# Nanobody variants against an HTH hxlR-type domain-containing protein

Target, an HTH hxlR-type domain-containing protein: MQTDVNKERICPVAKTLSLIGGKWKGLLIYRLIDGKKRFNELQRMNPRISHRSLTLQLRELEASGLIKRTVYPVIPPKVEYELTELGQSMKPIIIAMYQWGRDYQDKESEGTASAKQTR

Starting nanobody, numbered sequentially along the chain: QVQLVESGGGLVQPGGRLRLSCAASGFTFSRAFMQWYRQSPGTERELVAAINGNGTPMDYGDSVKGRFTISRDNAKTTVYLEMNSLKPEDTATYYCSAITTTGTYWGRGTQVTVSS

Here is the predicted structure of the unmutated complex.
Amino acid sequence: MQTDVNKERICPVAKTLSLIGGKWKGLLIYRLIDGKKRFNELQRMNPRISHRSLTLQLRELEASGLIKRTVYPVIPPKVEYELTELGQSMKPIIIAMYQWGRDYQDKESEGTASAKQTR
Amino acid sequence: QVQLVESGGGLVQPGGRLRLSCAASGFTFSRAFMQWYRQSPGTERELVAAINGNGTPMDYGDSVKGRFTISRDNAKTTVYLEMNSLKPEDTATYYCSAITTTGTYWGRGTQVTVSS
Repeated sequence: MQTDVNKERICPVAKTLSLIGGKWKGLLIYRLIDGKKRFNELQRMNPRISHRSLTLQLRELEASGLIKRTVYPVIPPKVEYELTELGQSMKPIIIAMYQWGRDYQDKESEGTASAKQTR
Repeated sequence: QVQLVESGGGLVQPGGRLRLSCAASGFTFSRAFMQWYRQSPGTERELVAAINGNGTPMDYGDSVKGRFTISRDNAKTTVYLEMNSLKPEDTATYYCSAITTTGTYWGRGTQVTVSS
């Protein structure tokens, strides 16, 4: 059976963006790269995201299988988020994004400093 | 080839201290995120500490916060774990790990035993 011949596949880059694209999803995976976090920890690490938006982003990441949500049966309830095995496979991509972004920011600072010095 | 070689483990009394080192080669060390993990027999491997390429600690495991400190020396391509106020619960094999653009790599580990 030739499943690839019978079904068109979207561009793999487009597939990746459908999973981690947008303003917040890649950043949330980055915040989970070193372990479990509670909702309020993720909120504090990303102070510009609204509570409602953070809830939606985490639900979508969970639905995509990239993170898992664990509810501990204690009082008060403890809820933690962490990368699944699939989510952990994104780590090299996140590191590459981090490295590229840092290099870009460094070049912007050089350009800004040079422009100021020419006066 | 990527190599991660841990050292500095051993037997120590409760309340003691150790410094672990992980010598790294085969990748651009200053761009890699470095981690320490530990594992006792019959348990899951758990994060102890993580540090980004800039040398800023990212997180510590809850059970080690305030007692352990991660650091790195990019000139020596080495990451360290300073362990203070050691407890019997800290007994484990400690693994160095590197997250790079080509994958996640692991050392062979070094044994730390905290016992009277």

All structures and binding effects here are computed predictions that would need confirming by experiment.

## 1. Arg31Pro + Thr101Val

The binder's Arg31, in CDR1, packed against target Gln99, hydrogen-bonded to it through the backbone and formed a salt bridge with target Asp103. Thr101, in CDR3, rested on target Ala96. When Arg31Pro + Thr101Val was introduced into the starting design, predicted binding improved, and this variant became the running best.

Pro31 kept only the packing on Gln99, while Val101 reached target Ile95 as well as Ala96. The binder's Ser30 also gained a hydrogen bond to target Arg102. Valine probably suited this nonpolar patch, and proline may have steadied the loop, but their contributions could not be separated.

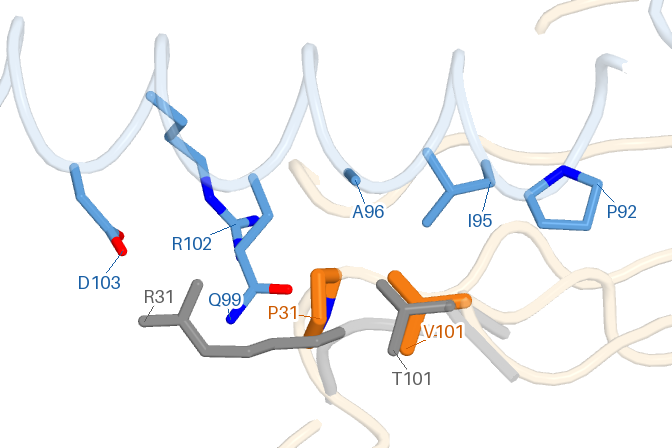
Arg31Pro + Thr101Val near target Ile95, Ala96, Gln99 and Asp103, with old side chains gray, new ones orange and target residues blue. Here and below, any dashes link polar atoms that lie close in one sampled model; the text goes by what most predictions agree on, which may be fewer bonds.

## 2. Phe33Tyr

Phe33, in CDR1, lay against target Tyr30, Ile33, Ile95 and Tyr98. In a word, the prediction for Phe33Tyr was "better", and the change was carried forward.

Tyr33 lost the contact with Tyr98, kept the others, and both packed against and hydrogen-bonded to target Asp34. The binder's Gln35 and Tyr37 also formed hydrogen bonds with that residue. The added hydroxyl likely gave the aspartate a polar partner while the ring preserved most of the packing.

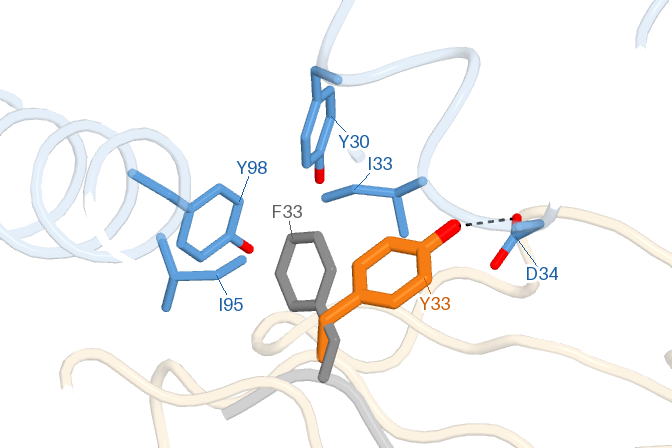
Phe33Tyr among target Tyr30, Ile33, Asp34, Ile95 and Tyr98.

## 3. Asp59Ala

Asp59, in CDR2, formed a salt bridge with target Lys37 but also sat near the like charge of target Asp34. Asp59Ala helped predicted binding and joined the running best.

Ala59 only grazed Asp34. The binder's Ala50 now packed against that residue, while the hydrogen bonds from Gln35 and Tyr37 disappeared. Relief of charge repulsion apparently outweighed the lost bonds and salt bridge.

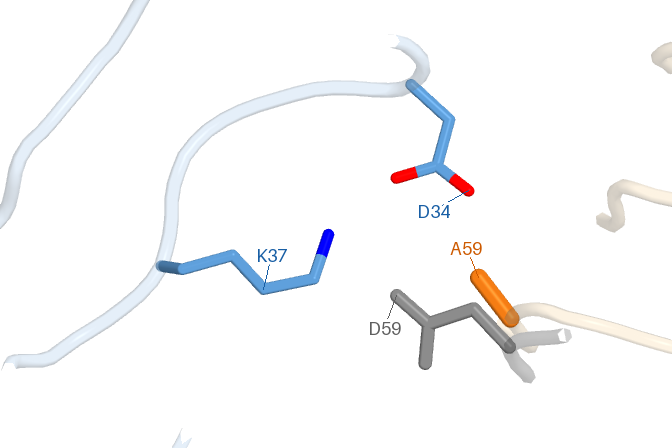
Asp59Ala beside target Asp34 and Lys37.

## 4. Ile99Pro + Thr100Ser

In CDR3, Ile99 packed against target Ile33, Lys91 and Ile95, and Thr100 brushed target Pro92 and Ile95. With Ile99Pro + Thr100Ser in the running best, predicted binding weakened sharply, and the pair was dropped.

The variant could not be placed on the target with confidence. Proline may have distorted the loop and removed isoleucine's nonpolar reach, though the serine could also have contributed.

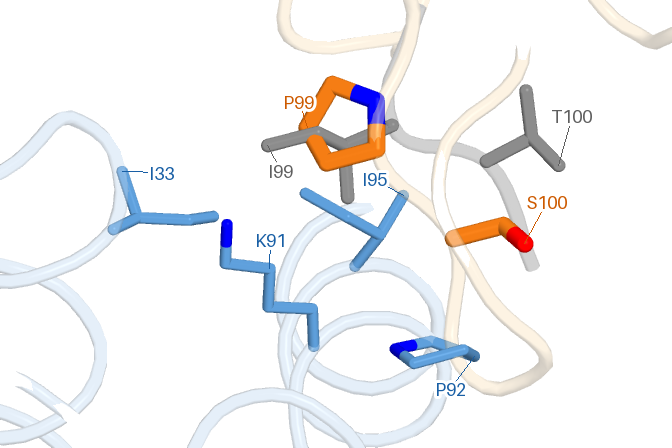
Ile99Pro + Thr100Ser laid onto the earlier design's pose, near target Ile33, Lys91, Pro92 and Ile95.

## 5. Tyr33Phe + Asn52Phe

Tyr33 contacted target Tyr30, Ile33 and Asp34, hydrogen-bonding to the last. Asn52, in CDR2, lightly touched target Tyr30 and Tyr98. The computed verdict on Tyr33Phe + Asn52Phe was "much worse", and neither change was kept.

No reliable binding position emerged. Phe33 had been compatible with binding in earlier models, so crowding by the new ring at position 52 was a plausible cause, alongside the missing hydroxyl.

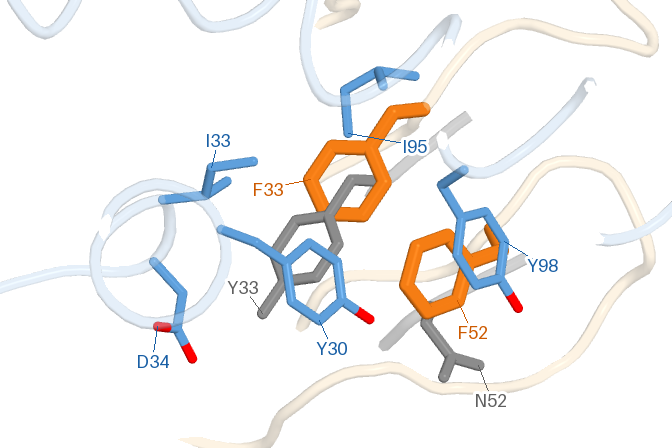
Tyr33Phe + Asn52Phe with target Tyr30, Ile33, Asp34, Ile95 and Tyr98.

## 6. Val101Asn

The binder's Val101 sat on target Ile95 and Ala96. Val101Asn badly hurt predicted binding and was set aside.

The model gave no dependable arrangement of the complex. An amide would probably be costly to bury against these nonpolar side chains, which offer it no hydrogen-bonding partner.

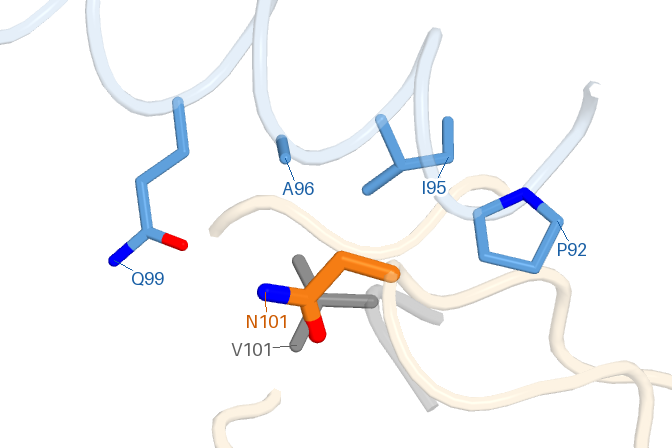
Val101Asn laid onto the earlier design's pose, near target Pro92, Ile95, Ala96 and Gln99.

## 7. Ser30Gly + Gly53Ser

Ser30, in CDR1, hydrogen-bonded to target Arg102 through both backbone and side chain, and Gly53, in CDR2, bonded to it through the backbone. When Ser30Gly + Gly53Ser was introduced, predicted binding fell steeply, so the running best stood.

Gly30 made no lasting contact, and Ser53 only skimmed target Tyr98 and Arg102. The binder's Asn54 also lost its backbone bond to Tyr98. New bonds formed elsewhere, but the pair seemed to have dismantled an important polar anchor around Arg102.

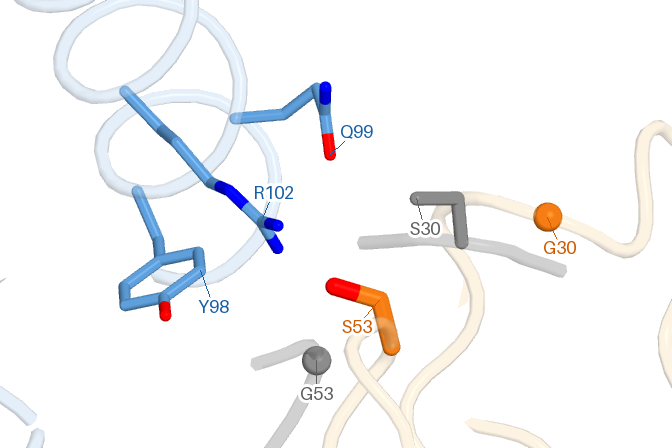
Ser30Gly + Gly53Ser near target Tyr98, Gln99 and Arg102.

## 8. Ser30Lys

This change replaced only Ser30, a hydrogen-bonding partner of target Arg102. Summed up briefly, Ser30Lys was predicted to be far worse, and it was discarded.

Lys30 lost the hydrogen bonds and placed a positive charge near the arginine. Repulsion probably added to the loss of serine's bonds, a loss shared with the glycine variant.

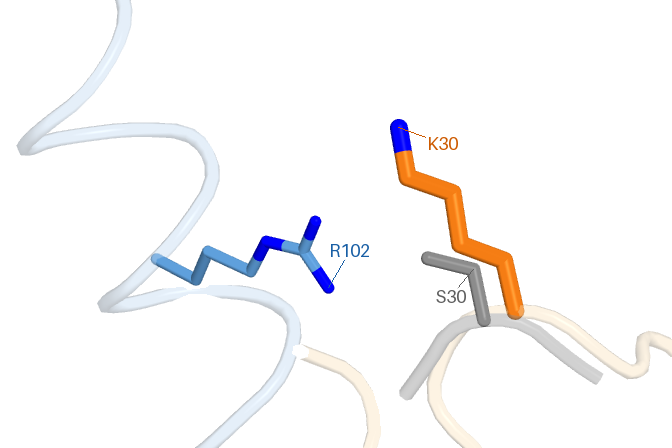
Ser30Lys beside target Arg102.

## 9. Pro31Arg + Val101Ile

The binder's Pro31 leaned on target Gln99, and Val101 on target Ile95 and Ala96. Pro31Arg + Val101Ile greatly reduced predicted binding and was not retained.

Arg31 regained its backbone bond to Gln99 and its salt bridge with target Asp103, but the binder's Ser30 lost its bonds to target Arg102. Ile101, although larger than valine, packed only on Ala96. Either change might have shifted the fit, and the restored salt bridge was evidently not enough to compensate.

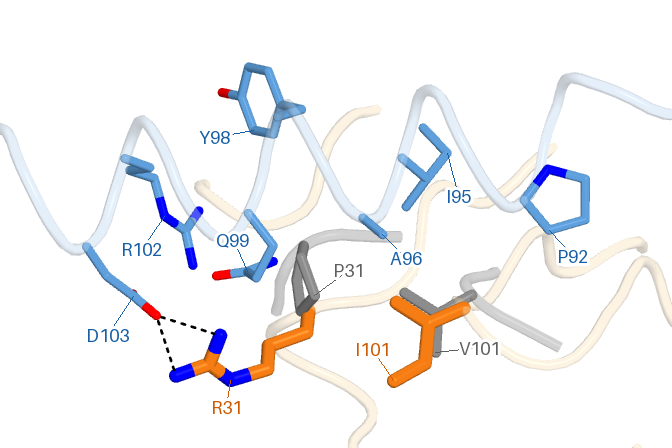
Pro31Arg + Val101Ile near target Ile95, Ala96, Gln99, Arg102 and Asp103.

## 10. Gly103Met

Gly103, in CDR3, made only glancing contact with target Pro92. Adding Gly103Met to the running best weakened predicted binding severely, and the glycine stayed.

Met103 hardly touched Pro92 either, and the small shifts in contacts elsewhere did not explain the decline. The loop may have needed glycine's backbone freedom.

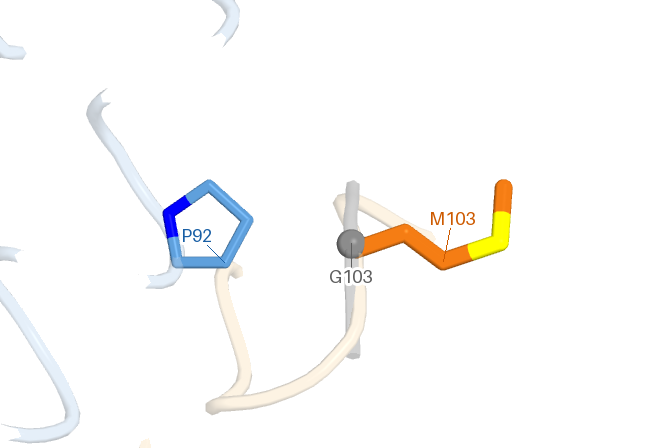
Gly103Met beside target Pro92.

## 11. Ile99Phe

The binder's Ile99 nestled against target Ile33, Lys91 and Ile95. The short summary of Ile99Phe was "far worse" in predicted binding, so it was left out.

The variant found no convincing position on the target. Phenylalanine is also hydrophobic, which suggested that shape mattered here, with a flat ring fitting less well than a compact, branched chain.

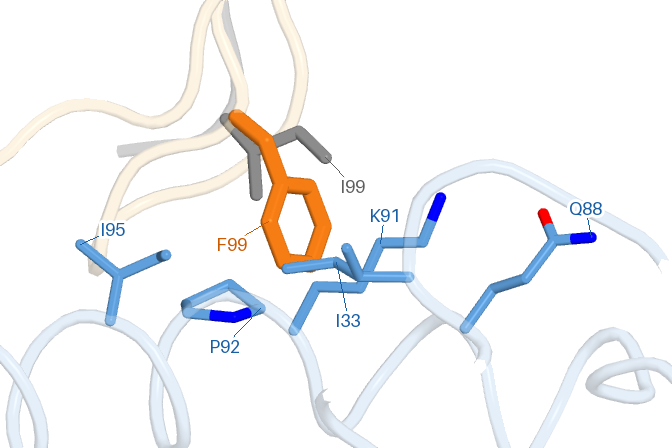
Ile99Phe laid onto the earlier design's pose, near target Ile33, Lys91 and Ile95.

## 12. Ile99Tyr

This variant put tyrosine in place of the same isoleucine, against target Ile33, Lys91 and Ile95. Ile99Tyr did substantial harm to predicted binding and was not adopted.

Tyr99 kept the packing and added hydrogen bonds to Lys91 and the backbone of Ile33, so the contacts did not account for the outcome. As with phenylalanine, the ring may have been awkward to accommodate.

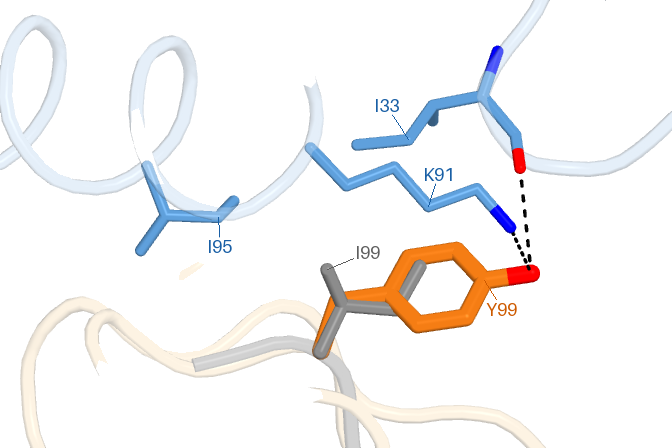
Ile99Tyr among target Ile33, Lys91 and Ile95.

## 13. Tyr33Asn + Ile99Leu

The binder's Tyr33 and Ile99 both packed on target Ile33. The tyrosine also engaged target Tyr30 and Asp34, and the isoleucine target Lys91 and Ile95. When Tyr33Asn + Ile99Leu was introduced, predicted binding dropped markedly, leaving the running best unchanged.

The binding position became uncertain. Asparagine removed the aromatic surface and leucine moved the branch point, so either could have loosened the packing.

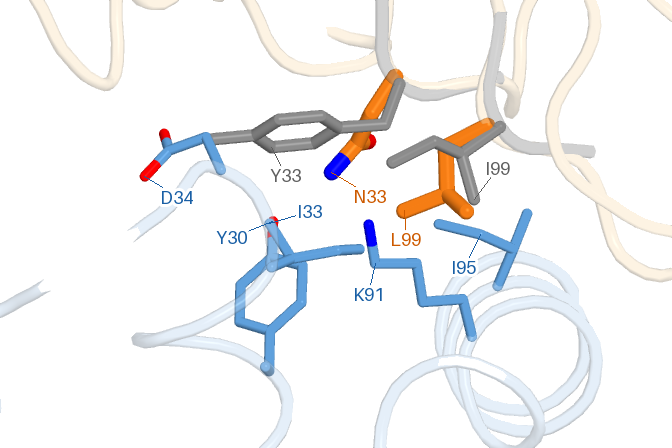
Tyr33Asn + Ile99Leu laid onto the earlier design's pose, near target Tyr30, Ile33, Asp34, Lys91 and Ile95.

## 14. Ala50Leu

Ala50, in CDR2, sat against target Asp34. Put briefly, Ala50Leu was computed to be much worse, and alanine was retained.

No trustworthy model of the complex resulted. Leucine probably lacked room and would have pressed nonpolar bulk against a charged group.

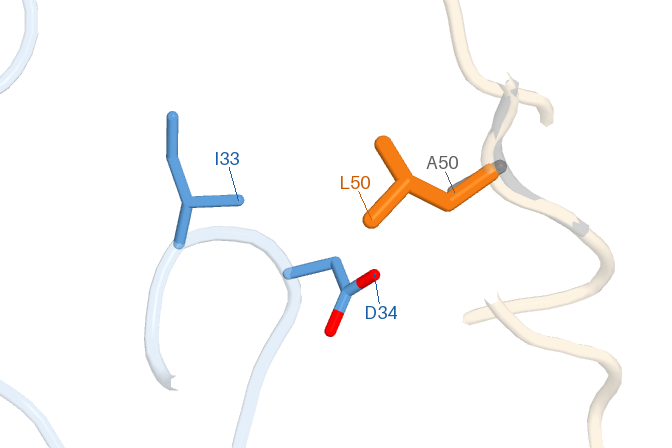
Ala50Leu laid onto the earlier design's pose, near target Ile33 and Asp34.

## 15. Gln35Tyr

Gln35, in CDR1, made faint contact with target Ile33 and Asp34. Gln35Tyr cost a great deal of predicted binding and was dropped.

This variant could not be positioned reliably. Glutamine had hydrogen-bonded to Asp34 in several models, and a large, rigid ring may have crowded the space that its flexible chain occupied.

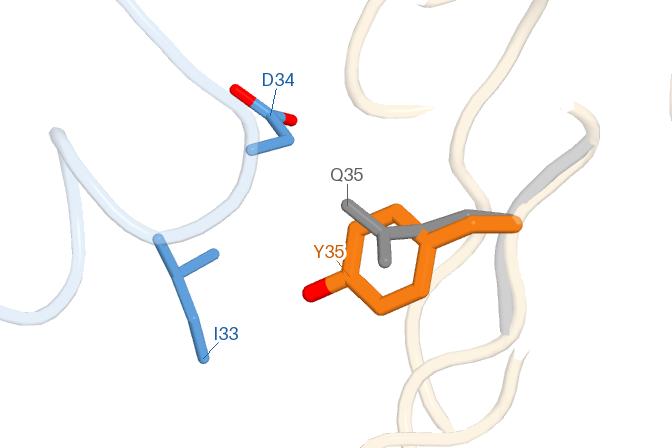
Gln35Tyr laid onto the earlier design's pose, near target Ile33 and Asp34.

## 16. Asn52Phe

Asn52, which grazed target Tyr30 and Tyr98, was now changed by itself. With Asn52Phe in the running best, predicted binding was far weaker, and the change was not kept.

Again no clear binding position appeared, even with the binder's Tyr33 intact. This change alone was therefore enough to produce an outcome like that of variant 5, perhaps by crowding the target's tyrosines or disturbing CDR2.

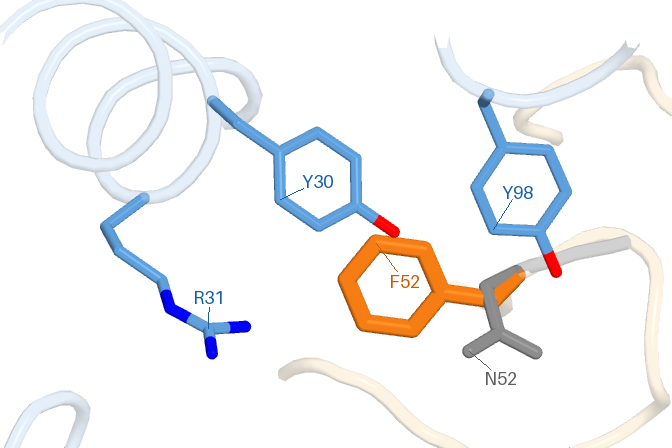
Asn52Phe laid onto the earlier design's pose, near target Tyr30, Arg31 and Tyr98.

## 17. Tyr33Ile

The binder's Tyr33 packed across target Tyr30, Ile33 and Asp34 and hydrogen-bonded to the aspartate. The prediction for Tyr33Ile came down to "far worse", and tyrosine remained.

The complex had no well-supported arrangement. Isoleucine offered neither the broad ring shared by phenylalanine and tyrosine nor the hydroxyl, suggesting that hydrophobicity alone was insufficient.

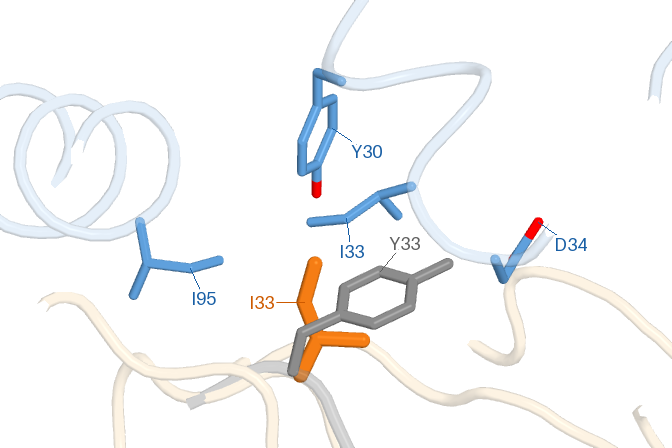
Tyr33Ile laid onto the earlier design's pose, near target Tyr30, Ile33, Asp34 and Ile95.

## The final design

Variant 3 was the best overall, carrying Arg31Pro + Phe33Tyr + Asp59Ala + Thr101Val. It was predicted to bind far better than the starting design, with moderate confidence in the modelled interface.

Final sequence: QVQLVESGGGLVQPGGRLRLSCAASGFTFSPAYMQWYRQSPGTERELVAAINGNGTPMAYGDSVKGRFTISRDNAKTTVYLEMNSLKPEDTATYYCSAITVTGTYWGRGTQVTVSS

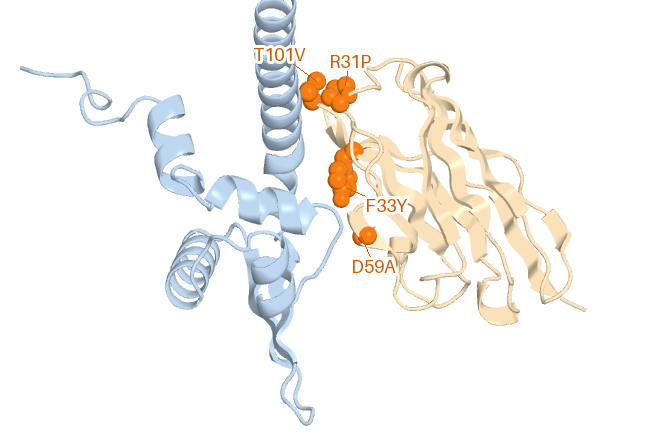
The whole final complex, with the target pale blue, the binder pale orange and the side chains that differ from the start as orange spheres.

## What the predictions favored

On the helical patch formed by target Ile33, Lys91, Ile95 and Ala96, the predictions favored compact, branched, nonpolar side chains: the binder's Ile99 and Val101. Aromatic rings at 99 and asparagine at 101 fared poorly.

Around target Asp34, they favored the binder's Tyr33, whose ring packed on target Tyr30 and Ile33 while it hydrogen-bonded to the aspartate. Framework Leu47 and the small Ala50 packed against Asp34, and neutral alanine was preferred to a negative charge at binder position 59.

At target Tyr98 and Arg102, they favored a hydrogen-bonding cluster of the binder's Ser30, Gly53 and Asn54, with Pro31 resting on target Gln99, although Pro31 and Gly53 were never changed in isolation.

The predictions argued against a positive charge at binder position 30 and against extra bulk at 35, 50, 52 and 103. A light contact did not imply spare room, and added hydrogen bonds or salt bridges did not guarantee better predicted binding.